# Editing an antibody Fv against Gar1

The target is a putative Gar1-like small nucleolar RNP protein from Thermococci: MKRLGRVSHYAKQGFLIIRTNWVPSLNDRVVDKDLTFVGIIKDVFGPVKAPFVAVKPRVKKPESYVGSVLYVDNRNRKKGKETRPKKRRSRRPTPKRRG

The starting Fv, heavy and light chains: VH: EVQLVQSGAEVKKPGSSVKVSCKASGGTFSTYYFSWVRQAPGQGLEWMGAIIAISGTTNYAQKFQGRVTITADESTSTAYMELSSLRSEDTAVYYCAREPGGRYDLDYWGQGTLVTVSS VL: NFMLTQPHSVSESPGKTVTISCTRSSGSIGISGVQWYQQRPGSAPTTVIYENNERPSGVPDRFSGSIDSSSNSASLTISGLKTEDEADYYCQSDGSRGTYMIFGGGTKLTVL

Structure prediction before any mutation:
């Protein structure tokens, strides 16, 4: 689990916007510090040293995450393995419900 | 270069309010987390709260909930902290500080504003 | 909410090594990251360690940070002490998804 950054706002287009200091991969899974699944990275834009990350949320009340620090959960990503038919553990897309 | 310049020292009476300003220059304002931290004479650092200007999202330390109001003006790149119902123990240097993106330390600090509460 | 507890003061001689502790009262230390700040009299704090053990550019490598999960504590270690290291040192960590910042009580370092 690698720290991504603080959510600055929830954009009109339905994305959580995060300022970070490194370039994550598109479709990376985003979690909170308790490993609750929050959403998926759909865009990375701005300067390479201080990019913005757009996260498509999978939680019921995404605006509640504004100001929170979120993380990339990269434990399920393949590294250097191209041909191995290995069942990868995926996180259930269970949006966090906020009342 | 990022700079945070705060308003000048103030002397206040008990029961009044103070509003301290923090003008940011040399970088983006609206998307960063701006914190207010105070330090009473001879005492430690105490986080009071923070704002993200673009969303208007505020978070306050429980000790100050109900007495502190933090606001921001995107057009002037200025954050404000207002503390009400002042008491002598509110005498302190008040700092604004900003975190860098992707890191969580307070890397940029204002010069501090001394607020003295006396009768 | 949690507290970060530091010793009130520590002292050591030039050239020696000092360690300043920071113990977290609840929840695991280091998960949200521990920052360390140096503050000289009359000045704003400056970061010497962020994210448990990282040094900002310009901070000498004689400053190091560490986490001890068994005691639920962080430590700032300063080796090769210099008189200019005499300052107050604060640990800091976050709570509630990183929205709140908590400072330790601070440690006065005297270099004798």
């Amino acid at each position: 689990m690698k720290r991504l950054g603080r959510v600055s706002h929830y954009a009109k287009q339905g994305f959580l916007i995060i300022r970070t200091n490194w370039v994550p991969s598109l479709n990376d899974r985003v979690v909170d510090k308790d490993l609750t699944f929050v959403g998926i990275i759909k865009d990375v834009f701005g300067p390479v040293k201080a990019p913005f990350v757009a996260v498509k949320p999978r939680v019921k009340k995404p605006e509640s995450y504004v100001g929170s620090v979120l993380y990339v959960d990269n434990r399920n990503r393949k590294k250097g393995k191209e041909t191995r038919p290995k069942k990868r553990r995926s996180r259930r897309p269970t949006p966090k419900r906020r009342g | 270069e990022v700079q945070l310049v705060q308003s000048g020292a103030e002397v206040k009476k008990p029961g009044s309010s103070v509003k301290v300003s923090c003008k940011a220059s040399g970088g983006t304002f609206s998307t960063y987390y701006f914190s207010w931290v105070r330090q009473a004479p001879g005492q430690g650092l105490e986080w009071m709260g923070a704002i993200i200007a673009i969303s208007g999202t505020t978070n306050y330390a429980q000790k100050f909930q109900g007495r502190v109001t933090i606001t921001a003006d995107e057009s002037t790149s200025t954050a404000y902290m207002e503390l009400s119902s002042l008491r002598s123990e509110d005498t302190a240097v008040y700092y604004c500080a900003r975190e860098p993106g992707g890191r969580y330390d307070l890397d940029y600090w204002g010069q501090g504003t001394l607020v003295t509460v006396s009768s | 909410n949690f507290m970060l507890t530091q010793p009130h003061s520590v002292s050591e001689s030039p050239g020696k090594t000092v360690t300043i502790s920071c113990t977290r009262s609840s929840g695991s230390i280091g998960i949200s990251g521990v920052q360390w700040y140096q503050q000289r009299p009359g000045s704003a704090p400056t970061t010497v360690i962020y994210e448990n053990n990282e040094r900002p550019s310009g901070v000498p490598d004689r400053f190091s940070g560490s986490i001890d999960s068994s005691s639920n504590s962080a430590s700032l270690t300063i080796s090769g002490l210099k008189t200019e290291d005499e300052a107050d040192y604060y640990c800091q960590s976050d709570g509630s998804r990183g929205t709140y910042m908590i400072f330790g009580g601070g440690t006065k370092l005297t270099v004798l």

The site is mostly strand surface, covering target R3 to H9, R19 to N21, F52, and S64 to V69, with K33 on a loop. At the start, heavy E99 forms a salt bridge with target R6, and light E51 forms one with target R3. CDR-H2 covers target S8 and H9, while CDR-L3 runs along target G67 to V69.

Numbering is sequential along each chain and follows no antibody scheme. All structures and binding outcomes here are computed, not measured. Each candidate is made from the best design so far, which I call the reference.

## 1. Light R97->E

In the light R97->E variant, the predicted bond with the target is weaker than in the reference. The CDR-L3 arginine rests against target Y65 and S68 and shares a backbone hydrogen bond with V69. Glutamate holds no lasting contact, so an acidic residue does not automatically suit this basic target. The edit is dropped.

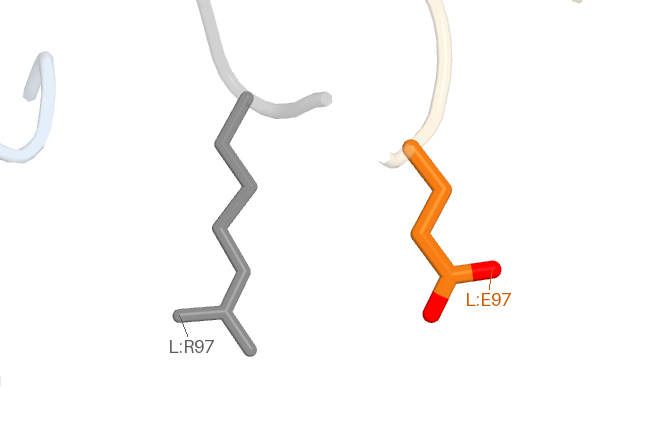
Light R97->E with the old binder laid onto the new pose, old side chain gray and new orange; target residues, blue in other close-ups, are too distant to draw. In every panel, a dashed line is a polar contact in that particular model; the text goes by what most predictions agree on, which may be fewer bonds.

## 2. Heavy G102->S

Note on heavy G102->S: predicted binding goes down. This CDR-H3 glycine only skims target L4 and R19 to N21. Serine settles against T20 and N21, but heavy T31, I52 and I54 lose contact with target F52, R6 and S8, respectively. Making room for the side chain may shift the neighboring loops. Glycine stays.

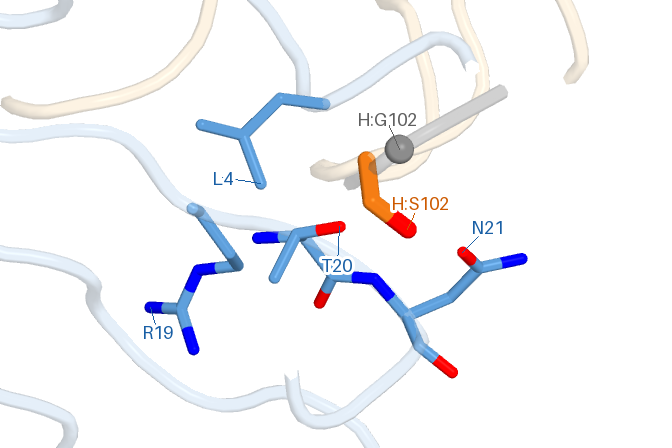
Heavy G102->S beside target L4, R19, T20 and N21.

## 3. Heavy Y104->F

Flag on heavy Y104->F: a predicted affinity gain. The CDR-H3 ring keeps its contact with target R3 and now also meets V69. Removing the hydroxyl probably makes a better partner for the nonpolar valine. This candidate becomes the reference.

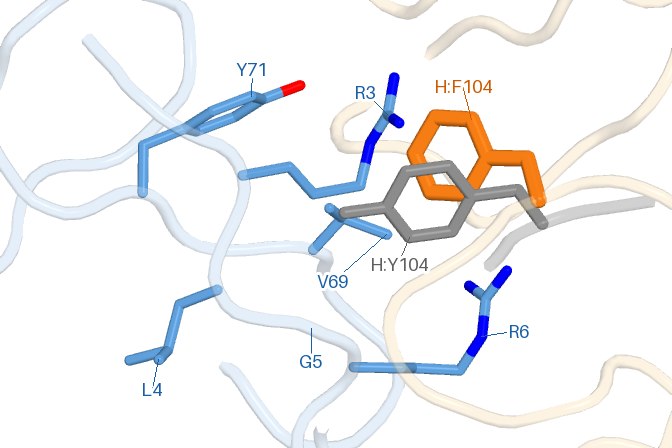
Heavy Y104->F with target R3 to R6, V69 and Y71.

## 4. Heavy T31->D

Looking at heavy T31->D, the computed binding verdict is strongly unfavorable. In CDR-H1, threonine fits against target S8 and F52, and aspartate trades that fit for a salt bridge to R19. Heavy Y32 loses target R19, and light E51 lets go of target R3. New contacts appear, including a salt bridge from light D94 to target R3, but they apparently cannot repay the disruption. The reference stands.

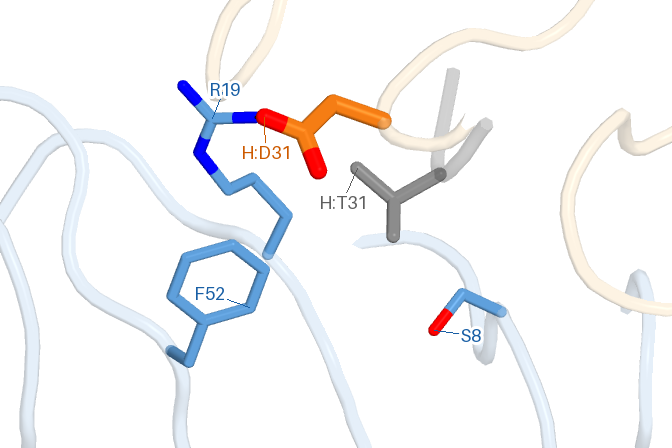
Heavy T31->D near target S8, R19 and F52.

## 5. Light G95->Y/R97->S

The light G95->Y/R97->S variant is predicted to be a much weaker binder than the reference. Light G95 grazes target K33, whereas tyrosine finds no stable partner. Serine at light 97 keeps the backbone hydrogen bond to target V69 and touches K33 and S68, but loses Y65. Either that loss or a bulky ring replacing a loop glycine could be responsible. Neither edit is kept.

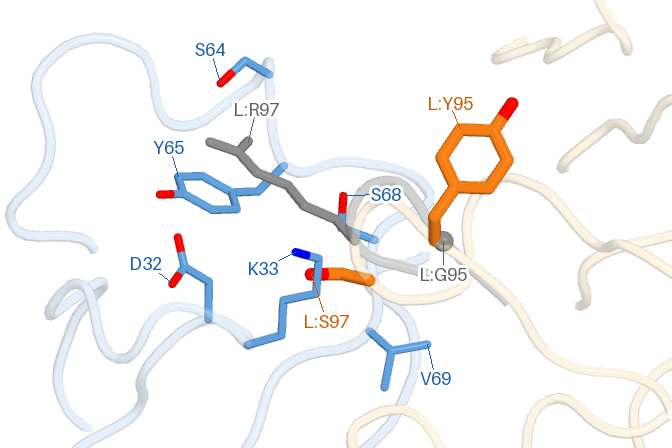
Light G95->Y/R97->S with target D32, K33, S64, Y65, S68 and V69.

## 6. Light S32->F

Following light S32->F, the modelled complex shows essentially unchanged binding. This CDR-L1 position gives up a backbone hydrogen bond to target R3 and leans on K33 instead. Light R97 also gains a hydrogen bond to the backbone of target S64. The exchange seems to balance out, and serine stays.

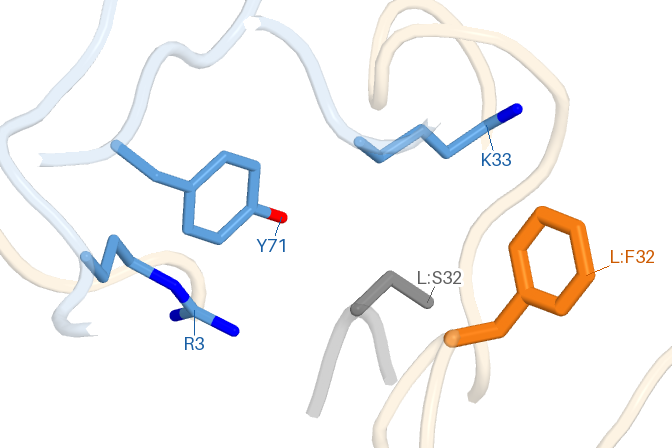
Light S32->F alongside target R3, K33 and Y71.

## 7. Heavy G101->F

In the heavy G101->F variant, the predicted bond with the target is stronger than in the reference. Glycine hardly reaches target R19, T20 and N21, while phenylalanine lies against R19 and T20. An aromatic ring can cover the long side chain of arginine, and here it plausibly fills unused space beside CDR-H3.

Heavy T31 loses target F52 and heavy Y32 loses target R19, while light R97 gains a hydrogen bond to the target S64 backbone. The edit is carried forward.

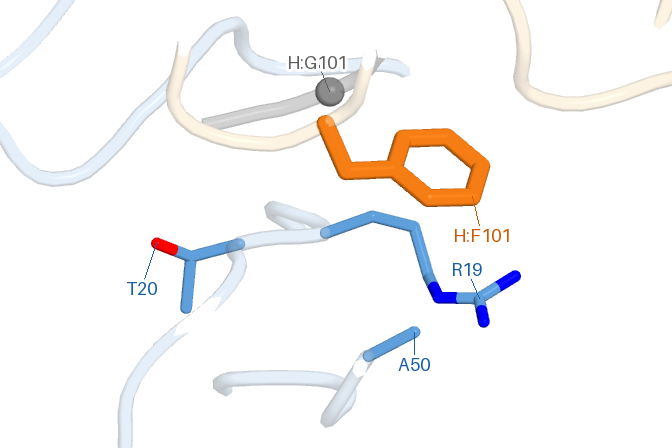
Heavy G101->F with target R19, T20 and A50.

## 8. Heavy E99->S

Note on heavy E99->S: predicted binding goes down sharply. The CDR-H3 glutamate pairs with target R6, and a short, neutral serine cannot replace that salt bridge. The candidate has no reliably predicted placement, so its contacts cannot be read. I infer that the charge pair anchors the complex. Glutamate stays.

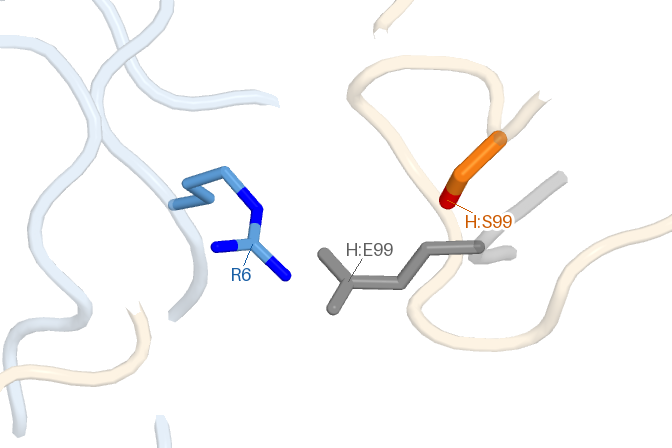
Heavy E99->S and target R6.

## 9. Heavy T57->Y/F104->L

Flag on heavy T57->Y/F104->L: an expected gain in affinity. In CDR-H2, tyrosine extends threonine's contact with target V66 to G67. Leucine at heavy 104 keeps target R3 and V69 but gives up G5, suggesting that a ring is not required there. Light S32 also switches its hydrogen bonding from target R3 to K33. Neither edit is tested alone, so the credit belongs to the pair, and both enter the reference.

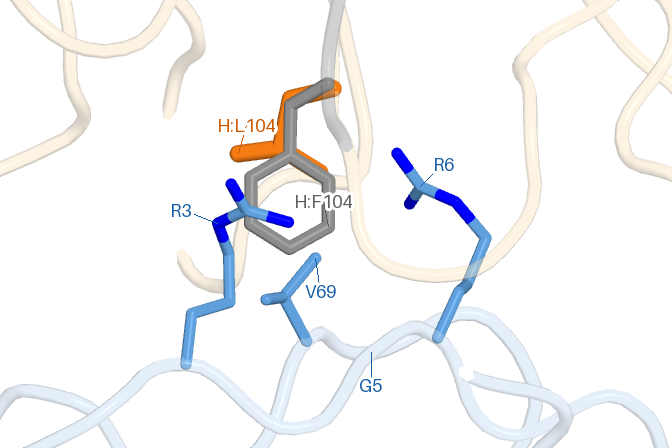
Heavy F104->L among target R3, G5, R6 and V69.

## 10. Heavy R103->Y

Looking at heavy R103->Y, the predicted binding verdict is neutral. The CDR-H3 arginine only brushes target N21. Tyrosine contacts both N21 and target R97, in the basic tail, which also meets heavy D105 and light Y50. Heavy F101 adds a backbone hydrogen bond to target N21, while light S32 loses target K33. The added contacts bring no clear benefit, perhaps because such a tail is flexible. The edit is not kept.

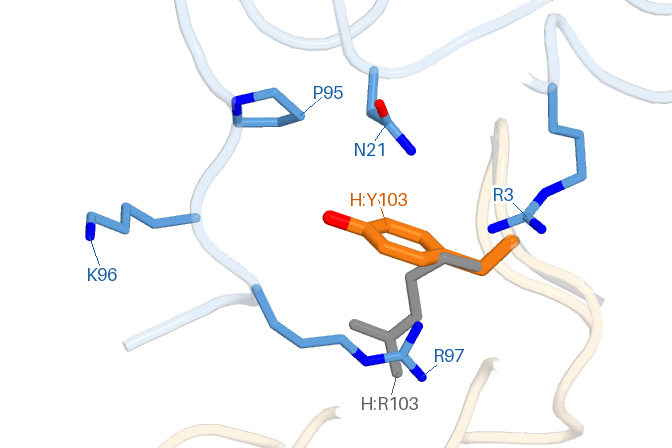
Heavy R103->Y with target R3, N21, P95, K96 and R97.

## 11. Heavy L104->Q/light G98->Y

The heavy L104->Q/light G98->Y variant is modelled as a far weaker binder than the reference. Glutamine keeps target R3 but loses V69. The CDR-L3 tyrosine retains glycine's backbone hydrogen bond to target R6 and adds contact with K33 and V69.

Around them, heavy E99 and R103 pick up target R3, while light E51 stops resting against it. Heavy T31 and light S32 lose their hydrogen bonds to target R19 and K33. A polar group near the valine, crowding by tyrosine, or both could explain the drop. Both edits are discarded.

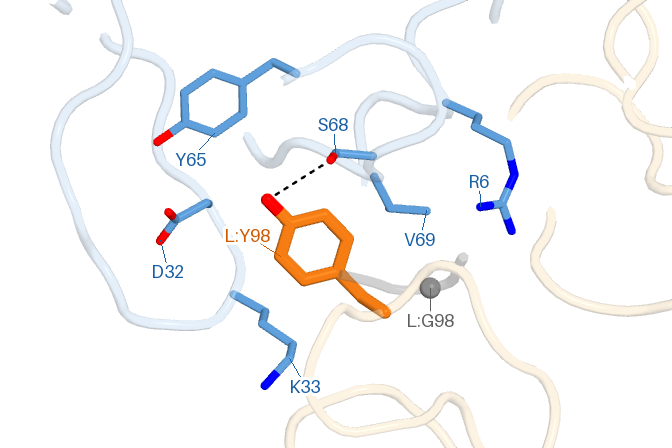
Light G98->Y with target R6, D32, K33, Y65, S68 and V69.

## 12. Heavy F101->T/G102->A

Following heavy F101->T/G102->A, the complex shows severely impaired predicted binding. Phenylalanine spans target R19, T20 and A50 in the reference, but threonine reaches only R19. Alanine gains contact with target T20 and N21 and a backbone hydrogen bond to R3, while heavy I52 loses target R6, as it does with serine at heavy 102. Losing the ring and losing the glycine may both matter. The reference is unchanged.

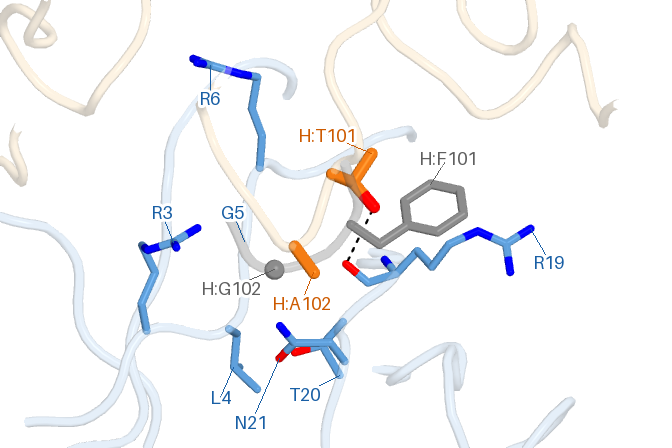
Heavy F101->T/G102->A beside target R3 to R6 and R19 to N21.

## 13. Heavy Y33->W

In the heavy Y33->W variant, the computed bond with the target is about as strong as in the reference. The larger CDR-H1 ring keeps target R6 and adds G67. Heavy T31 moves from target S8 to F52, and heavy Y57 gains a hydrogen bond to the target V66 backbone. However, heavy I52 and I54 lose target R6 and S8, respectively, so contact seems merely redistributed. Tyrosine stays.

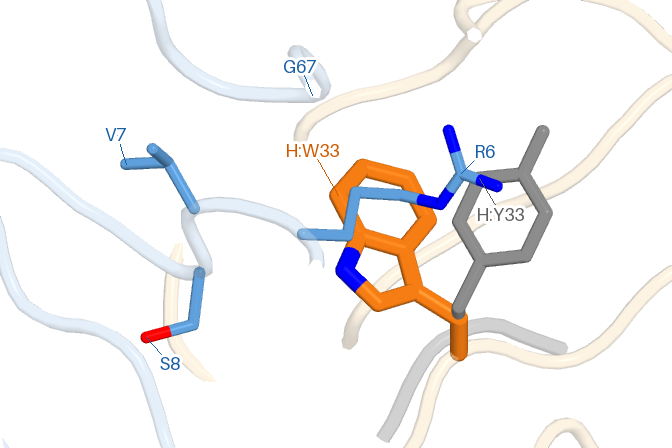
Heavy Y33->W near target R6, V7, S8 and G67.

## 14. Heavy F101->Y

Note on heavy F101->Y: predicted binding stays roughly put. Both rings cover target R19, T20 and A50. Tyrosine adds a hydrogen bond to R19, but heavy T31 loses its own to that residue, and light S32 loses target K33. The ring itself appears to be what counts. Phenylalanine is retained.

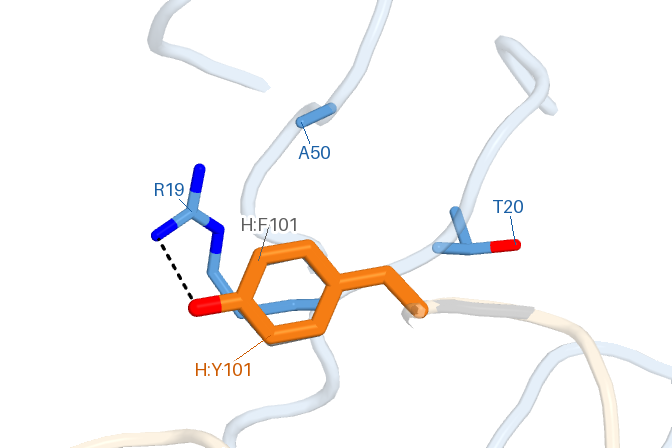
Heavy F101->Y with target R19, T20 and A50.

## 15. Heavy G102->S/R103->E

Flag on heavy G102->S/R103->E: a large predicted affinity loss. Glycine lies loosely along target R3 to G5 and R19 to N21, whereas serine only grazes N21. Heavy 103 has just a glancing contact with target N21 before and after. These faint contacts do not explain the size of the drop, though an altered CDR-H3 shape might. Neither edit is kept.

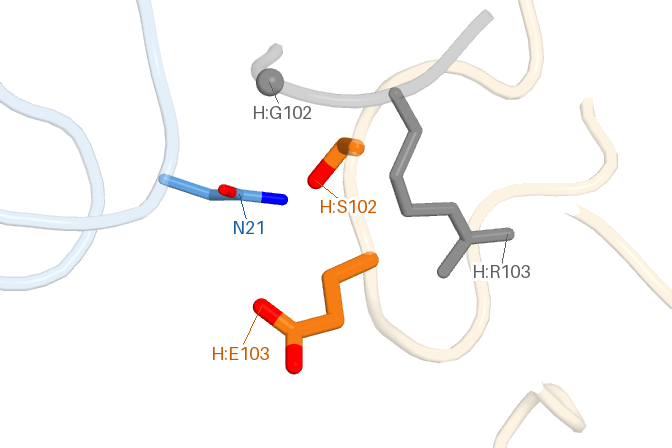
Heavy G102->S/R103->E near target N21, with the old binder laid onto the new pose.

## The resulting design and what Gar1 wants

The overall best is candidate 9, which differs from the start by heavy T57->Y/G101->F/Y104->L. It is predicted to bind far better than the starting Fv, and its interface is modelled with confidence.

Its sequence: VH: EVQLVQSGAEVKKPGSSVKVSCKASGGTFSTYYFSWVRQAPGQGLEWMGAIIAISGYTNYAQKFQGRVTITADESTSTAYMELSSLRSEDTAVYYCAREPFGRLDLDYWGQGTLVTVSS VL: NFMLTQPHSVSESPGKTVTISCTRSSGSIGISGVQWYQQRPGSAPTTVIYENNERPSGVPDRFSGSIDSSSNSASLTISGLKTEDEADYYCQSDGSRGTYMIFGGGTKLTVL

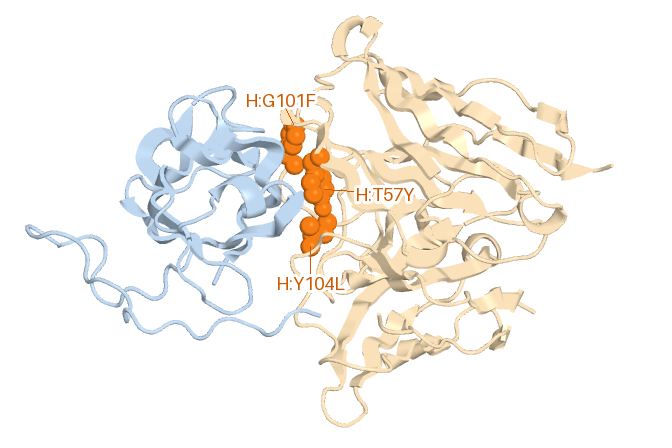
The whole final complex, with the target pale blue, the binder pale orange, and side chains that differ from the start as orange spheres.

The predictions favor acidic residues placed at specific arginines: heavy E99 at target R6 and, though it is never edited, light E51 at target R3. They also favor keeping light R97 along target S64, Y65, S68 and V69, and heavy T31 beside target S8 and R19. Heavy I52, I54 and S55 cover target S8 and H9 in both the starting and final designs.

Around that core, the preferred side chains are an aromatic ring at heavy 101, over target R19 and T20, and a nonpolar residue at heavy 104, against target R3 and V69. Tyrosine at heavy 57 covers target V66 and G67, with support only from a paired edit. New or larger rings at light 32, heavy 33 and heavy 103 are tolerated without clear gain.

The predictions argue against adding acids just because Gar1 is basic, and against removing the heavy E99 charge. They also favor leaving heavy G102 alone, since every candidate that replaces it fares worse. Tyrosine at light G95 or G98 and glutamine at heavy 104 look risky too, although each is seen only alongside another edit.